Substitutions in a nanobody directed at a Nitrospira DUF6883 protein

The target is a DUF6883 domain-containing protein from Nitrospira, with the sequence: MKLSAETVISEDKLVRYLLVPQLRGDKSSFLRRSGYELSNAAHLLRDMRDQILPLDAIPLERNQFGQYYEIRGALKGPNGTILSVRTIWMTEHLSGTTKFITLIPDNGR

The starting binder is a nanobody, numbered sequentially along its chain: QVQLVESGGGLVQVGGSLRLSCVVSGSLFFIYTVGWYRQAPGKRREMVADIESDGSTEYAGSVKGRFTISRDNAKKTSYLQMNNVKPEDTGVYYCRLDLENSYWGQGTQVTVSS

The predicted pose of the binder on its target:
Amino acid sequence: MKLSAETVISEDKLVRYLLVPQLRGDKSSFLRRSGYELSNAAHLLRDMRDQILPLDAIPLERNQFGQYYEIRGALKGPNGTILSVRTIWMTEHLSGTTKFITLIPDNGR
Amino acid sequence: QVQLVESGGGLVQVGGSLRLSCVVSGSLFFIYTVGWYRQAPGKRREMVADIESDGSTEYAGSVKGRFTISRDNAKKTSYLQMNNVKPEDTGVYYCRLDLENSYWGQGTQVTVSS
Repeated sequence: MKLSAETVISEDKLVRYLLVPQLRGDKSSFLRRSGYELSNAAHLLRDMRDQILPLDAIPLERNQFGQYYEIRGALKGPNGTILSVRTIWMTEHLSGTTKFITLIPDNGR
Repeated sequence: QVQLVESGGGLVQVGGSLRLSCVVSGSLFFIYTVGWYRQAPGKRREMVADIESDGSTEYAGSVKGRFTISRDNAKKTSYLQMNNVKPEDTGVYYCRLDLENSYWGQGTQVTVSS
């Protein structure tokens, strides 16, 4: 299935989490391989919306807060490097809003 | 609902070893941070160890070097290996999952006897 084009991808989550170097659970080194960094967070947002969001979403588990989905795909960054990613999304039960949760490398699993 | 079941608790002698397990239902296990917490009678629940989805770990100072946290994503299970246990390690041990929200198990009792 496809997620809504109105799905929320929070810029704050990109600039406060994905692109921030961290001692544990760091996503920024992986994303930097394709040219994403804090200074071009808006580019990452556009690329996720244009390249990942339109792909088929596989429903995962449902809990009291919402329905989770996974989208696996290729993300081509500003420097032309292609990353294999697993992205997690949730549609909230109360609001019906779908939002981006997290991204991890797709190492073939 | 996500379900967590801890097991492996029991009586252990000072200096001994015990392995706790936390089995998790649901397909999202691979993205959760898994934590182990403990609560002694009359005390607040405290963090013991946690492990991120990428396998990186953090430990409370009181258990560092004695306890090891691990995870097996295929089995949707986290383990807490407790070595060289001390009387201060006595308490109810809880498994915790973190993503947007936190989920707790029912706990398993560990009692360290001399």

All structures described here, and all gains, losses and neutral effects, are computed rather than measured.

The first variant is L28W+I51P. In the binder, CDR1 residue L28 lies against target L60, E61, Y68 and I88, with a backbone hydrogen bond to E61, while CDR2 residue I51 only grazes target R24. According to the prediction, this variant binds far worse than the starting design, which remains the running best. No reliable pose emerges. Tryptophan may be too bulky, or proline may distort CDR2.

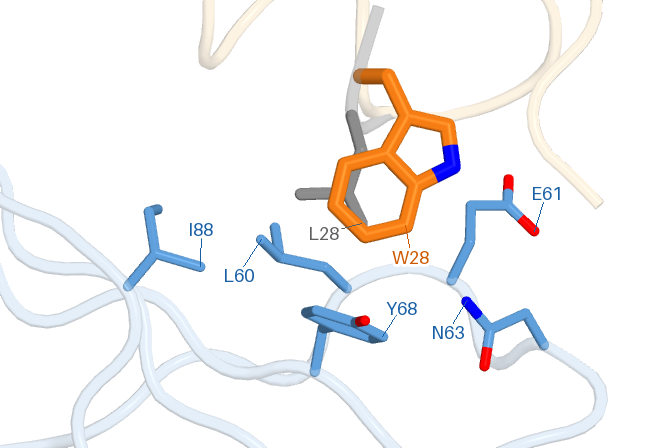
L28W is shown with the old side chain in gray, the new one in orange, and target L60, E61, N63, Y68 and I88 in blue. Throughout, dashed lines are the polar contacts of just the one model drawn; the description keeps to bonds found in a majority of the models.

S56Y replaces a CDR2 serine that rests against target R24 and forms a backbone hydrogen bond to it. The computed result is weaker binding, and serine stays. The variant cannot be placed with confidence, but an aromatic ring plausibly fits poorly so close to the arginine.

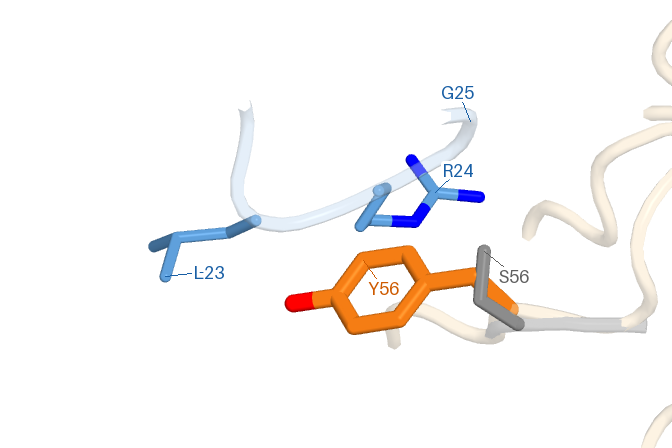
S56Y is overlaid on the earlier pose beside target L23, R24 and G25.

D50N+S56G alters the same serine along with binder D50, which forms a salt bridge with target R24. In the model, it seems to bind less strongly than the running best, and it is dropped. Its contacts are uncertain. Asparagine lacks the charge that complements arginine, and glycine may loosen the loop, so either could be responsible.

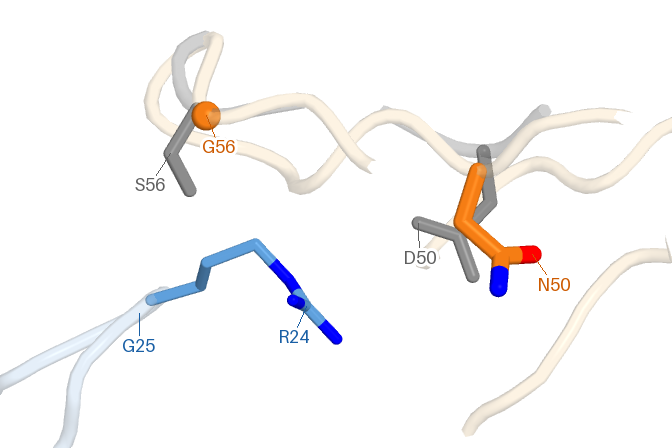
D50N+S56G is shown with target R24 and G25.

G26N+E100Y changes a CDR1 glycine that brushes target E61, and a CDR3 glutamate that contacts target I101 and forms salt bridges with K13 and K99. Scoring suggests poorer predicted binding, so neither substitution is kept. There is no dependable pose. Losing an acid beside two lysines is a likely cost, although G26N may contribute.

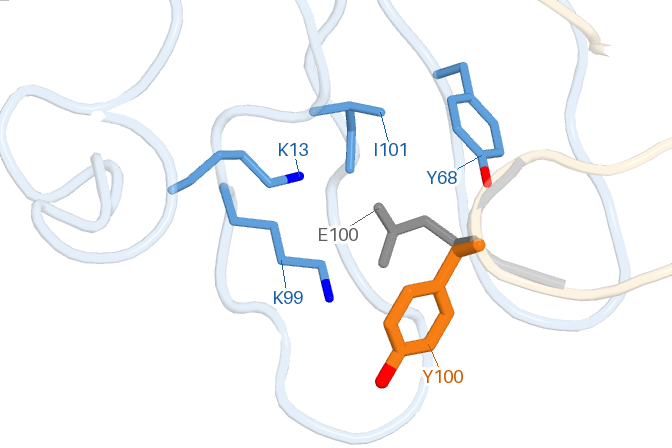
E100Y is overlaid on the earlier pose near target K13, Y68, K99 and I101.

I51V shortens the CDR2 isoleucine at the edge of target R24. According to the prediction, binding is about the same, and the running best stands. Valine makes equally marginal contact, while binder Y103 gains packing against target F65. A similar branched, nonpolar side chain apparently serves as well here.

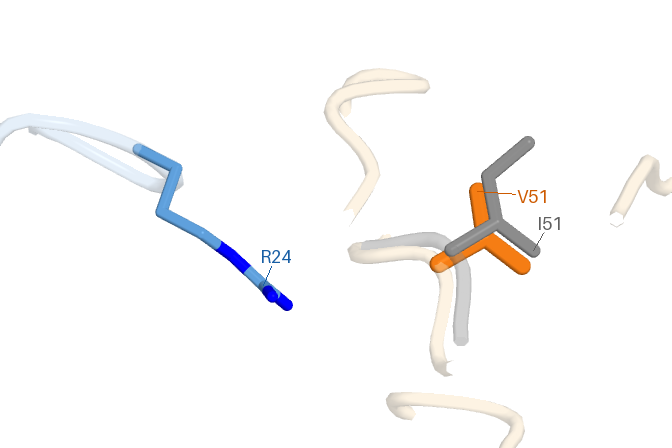
I51V is shown near target R24.

F30L replaces a CDR1 ring that sits against target R86, I88 and I104. Computed binding is essentially unaltered, and phenylalanine is retained. Leucine scarcely reaches R86 and I104, and binder S27 loses its hydrogen bond to the backbone of target E61. Binder I31, however, now meets target I104, which may compensate.

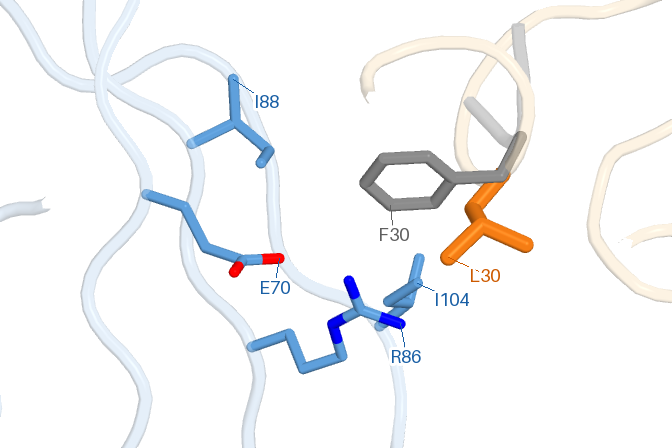
F30L is shown with target E70, R86, I88 and I104.

E52Y exchanges a CDR2 glutamate that lies along target R24 and forms a salt bridge with it. The modelled variant seems to bind less strongly than the running best and is set aside. Although its pose is unresolved, the probable reason is that tyrosine cannot replace the charge pairing.

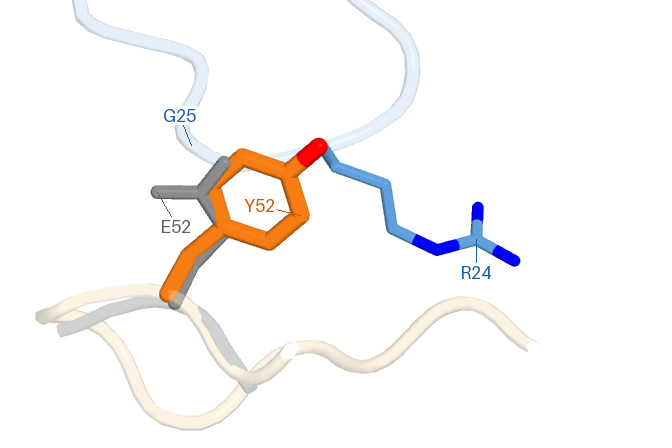
E52Y is shown beside target R24 and G25.

T57G removes a CDR2 side chain at a position that hardly touches target R24. Scoring suggests unchanged predicted binding, and threonine stays. Glycine is just as peripheral, although binder S56 no longer packs against R24. The threonine side chain thus appears to contribute little.

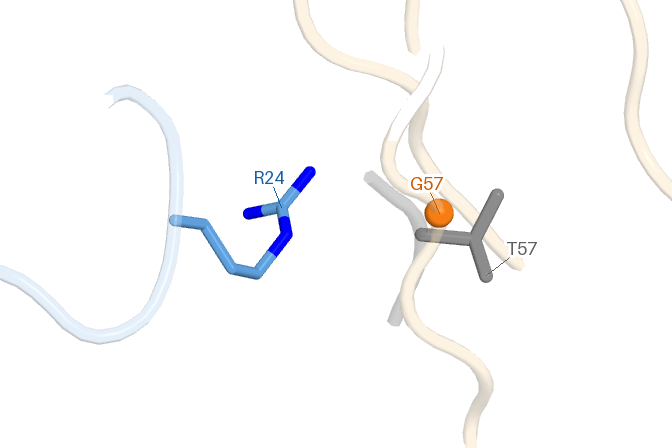
T57G is shown near target R24.

G26Y+S56A alters the binder glycine bordering target E61 and the serine bonded to target R24. According to the prediction, this variant binds far worse than the running best, and it is discarded. No trustworthy pose is available. Tyrosine could crowd CDR1 or disfavor a backbone shape open to glycine, but the loss of the serine hydroxyl may also matter.

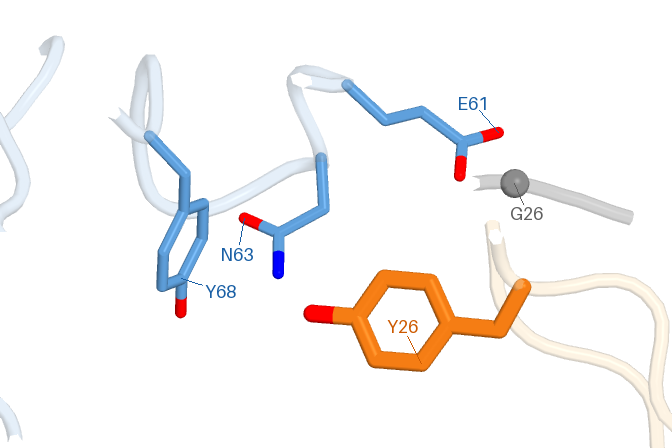
G26Y is shown with target E61, N63 and Y68.

F30Y+L99R adds a hydroxyl to the binder ring facing target R86, I88 and I104, and replaces a CDR3 leucine that contacts target Y68 and I101. Computed binding is weaker, and the pair is rejected. The new contacts are unknown. Arginine may be ill suited to a largely nonpolar patch near target lysines, though its effect is not separated from that of F30Y.

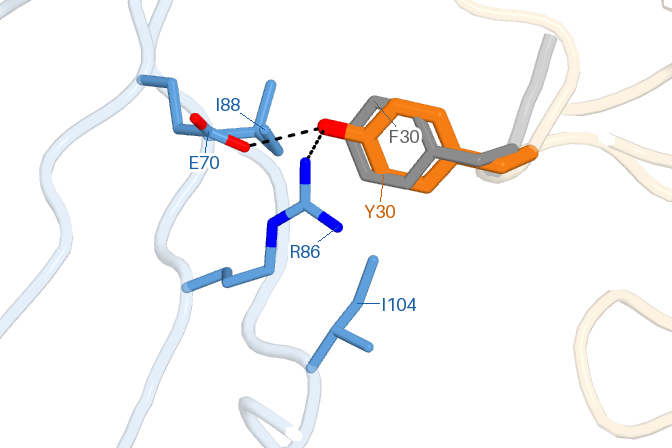
F30Y is shown with target E70, R86, I88 and I104.

S56W puts tryptophan in place of the binder serine adjoining target R24. It seems from the prediction to bind less strongly than the running best, so serine again stays. The pose is uncertain, but together with S56Y the result suggests that this site accommodates large rings poorly.

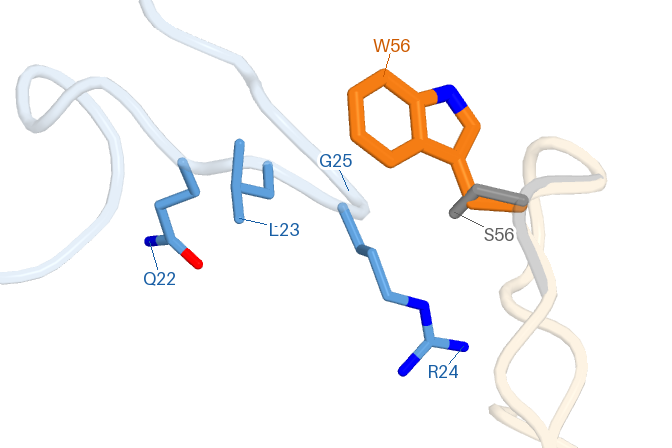
S56W is overlaid on the earlier pose beside target Q22, L23, R24 and G25.

S56G+N101P changes that serine and a CDR3 asparagine that leans on target F65. Scoring points to poorer predicted binding, and neither substitution is adopted. The binder has no reliable placement. Proline might strain CDR3, while glycine might make CDR2 too flexible.

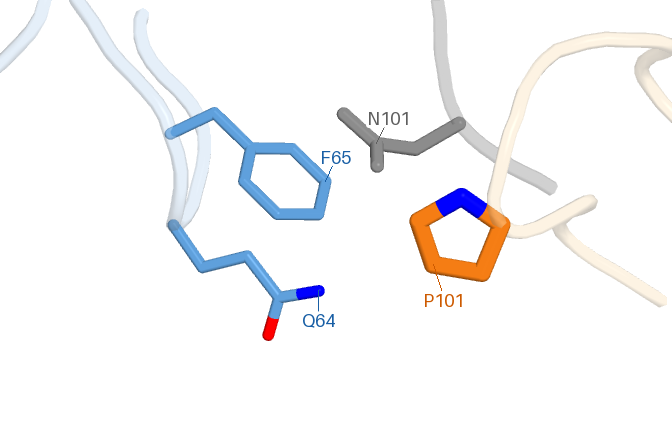
N101P is shown with target Q64 and F65.

T57P+D98T alters the binder threonine on the fringe of target R24 and a CDR3 aspartate with no persistent target contact. According to the prediction, the variant binds better, and it becomes the running best. P57 remains marginal and T98 makes no steady contact, while binder Q1 gains packing against target Q64. These contacts do little to explain the gain, which may reflect an effect of either substitution on loop shape.

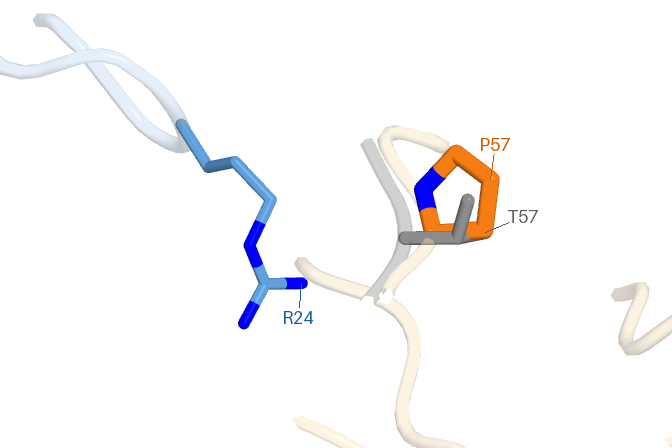
T57P is shown near target R24.

L28P replaces the CDR1 leucine, which in this background contacts target L60, E61 and Y68 and keeps its backbone hydrogen bond to E61. Computed binding is much tighter, and the substitution is carried forward. The pose shifts, leaving proline against L60 and Y68 without that hydrogen bond. Binder G26 gains a backbone hydrogen bond to target N63, binder F30 reaches target L60, and binder Q1 moves from target Q64 to F65. Hydrogen bonds from binder S27 to target E61 and from binder D54 to target G25 are lost. Proline restricts the backbone, and may hold CDR1 in a shape that better fits these target strands.

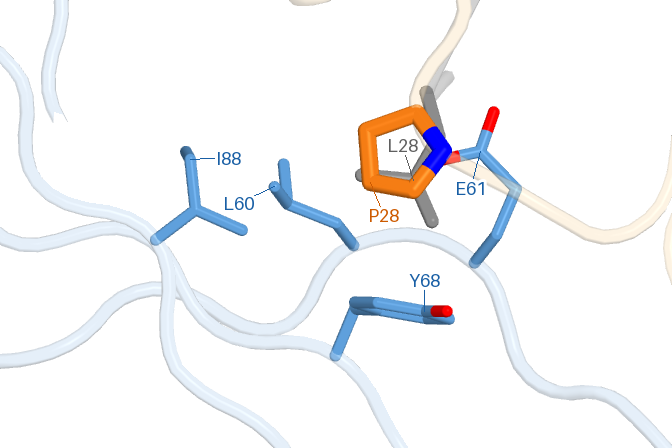
L28P is shown with target L60, E61, Y68 and I88.

E52K+S56G changes two CDR2 residues. E52 packs and pairs with target R24 and now hydrogen bonds to the backbone of target G25, while S56 has its backbone bond to R24. The modelled variant seems to bind less strongly than the running best and is not kept. Neither new residue holds a steady contact, and binder E58 loses its packing against R24. Repulsion between lysine and arginine is plausible, and E52Y also points to a need for the acid, but glycine may share the blame.

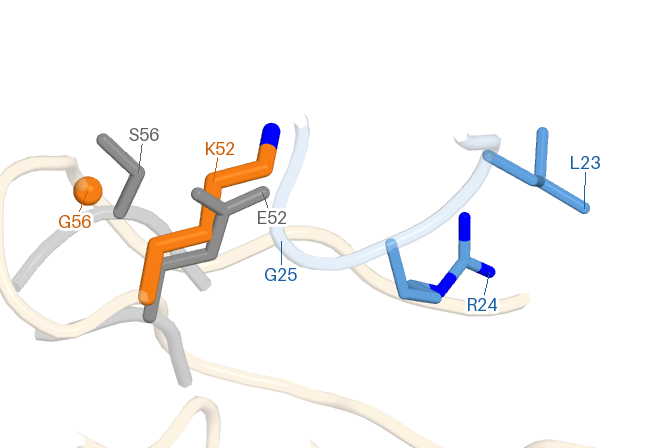
E52K+S56G is shown with target L23, R24 and G25.

S53W+P57F introduces aromatic side chains at two CDR2 positions that only skim target I104 and R24, respectively. Scoring suggests better predicted binding, and this variant becomes the running best. W53 lies against target G25, K27, I104 and P105 and hydrogen bonds to the G25 backbone, whereas F57 stays peripheral. Binder V2 gains packing against target N63 and a backbone hydrogen bond to Q64, and binder Y32 bonds to target Y68. Binder Q1 and P28 lose contact with target F65 and L60, respectively, and binder E52 loses its bond to G25. Tryptophan offers both a broad surface and a hydrogen bond donor, which could suit this site, but neither substitution is tested alone.

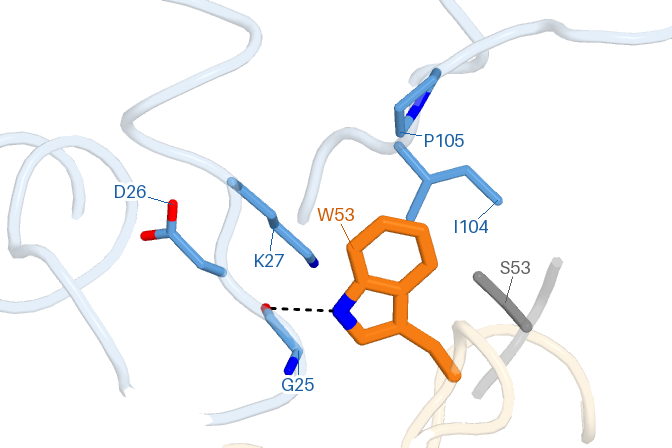
S53W is shown with target G25, D26, K27, I104 and P105.

The best design overall carries L28P+S53W+T57F+D98T and is predicted, with a confident interface, to bind far better than the starting nanobody: QVQLVESGGGLVQVGGSLRLSCVVSGSPFFIYTVGWYRQAPGKRREMVADIEWDGSFEYAGSVKGRFTISRDNAKKTSYLQMNNVKPEDTGVYYCRLTLENSYWGQGTQVTVSS

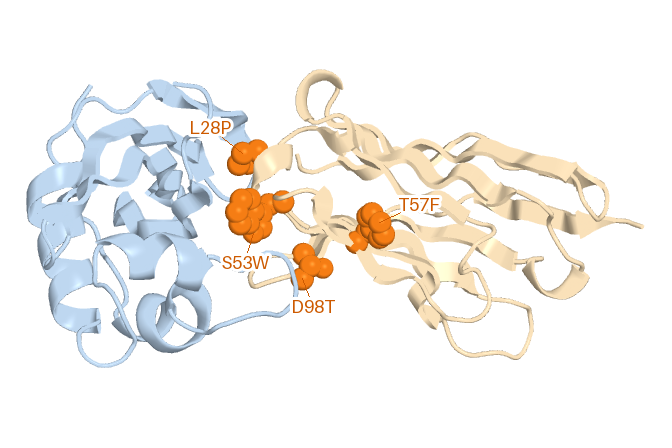
The final complex is shown with the target in pale blue, the binder in pale orange and the substituted side chains as orange spheres.

The predictions favor a binder that surrounds target R24 with acids at positions 50, 52 and 58 and keeps serine at 56. In CDR1 they favor proline at 28, against target E61 and Y68, which is the one gain traced to a single substitution. Nonpolar residues at 30 and 31 cover the patch around target I88 and I104, with leucine tolerated at 30. The best model also has tryptophan at 53 beside target K27 and P105, leucine at 99 against target T102, glutamate at 100 paired with target K13, and tyrosines at 32 and 103 meeting target Y68 and F65. Binder position 57 appears permissive.

The predictions argue against large aromatic residues at binder position 56 and against giving up the acid at 52. More tentatively, since these changes occur only in pairs, they disfavor replacing G26, neutralizing D50 or E100, and introducing tryptophan at 28, arginine at 99, or proline at 51 or 101.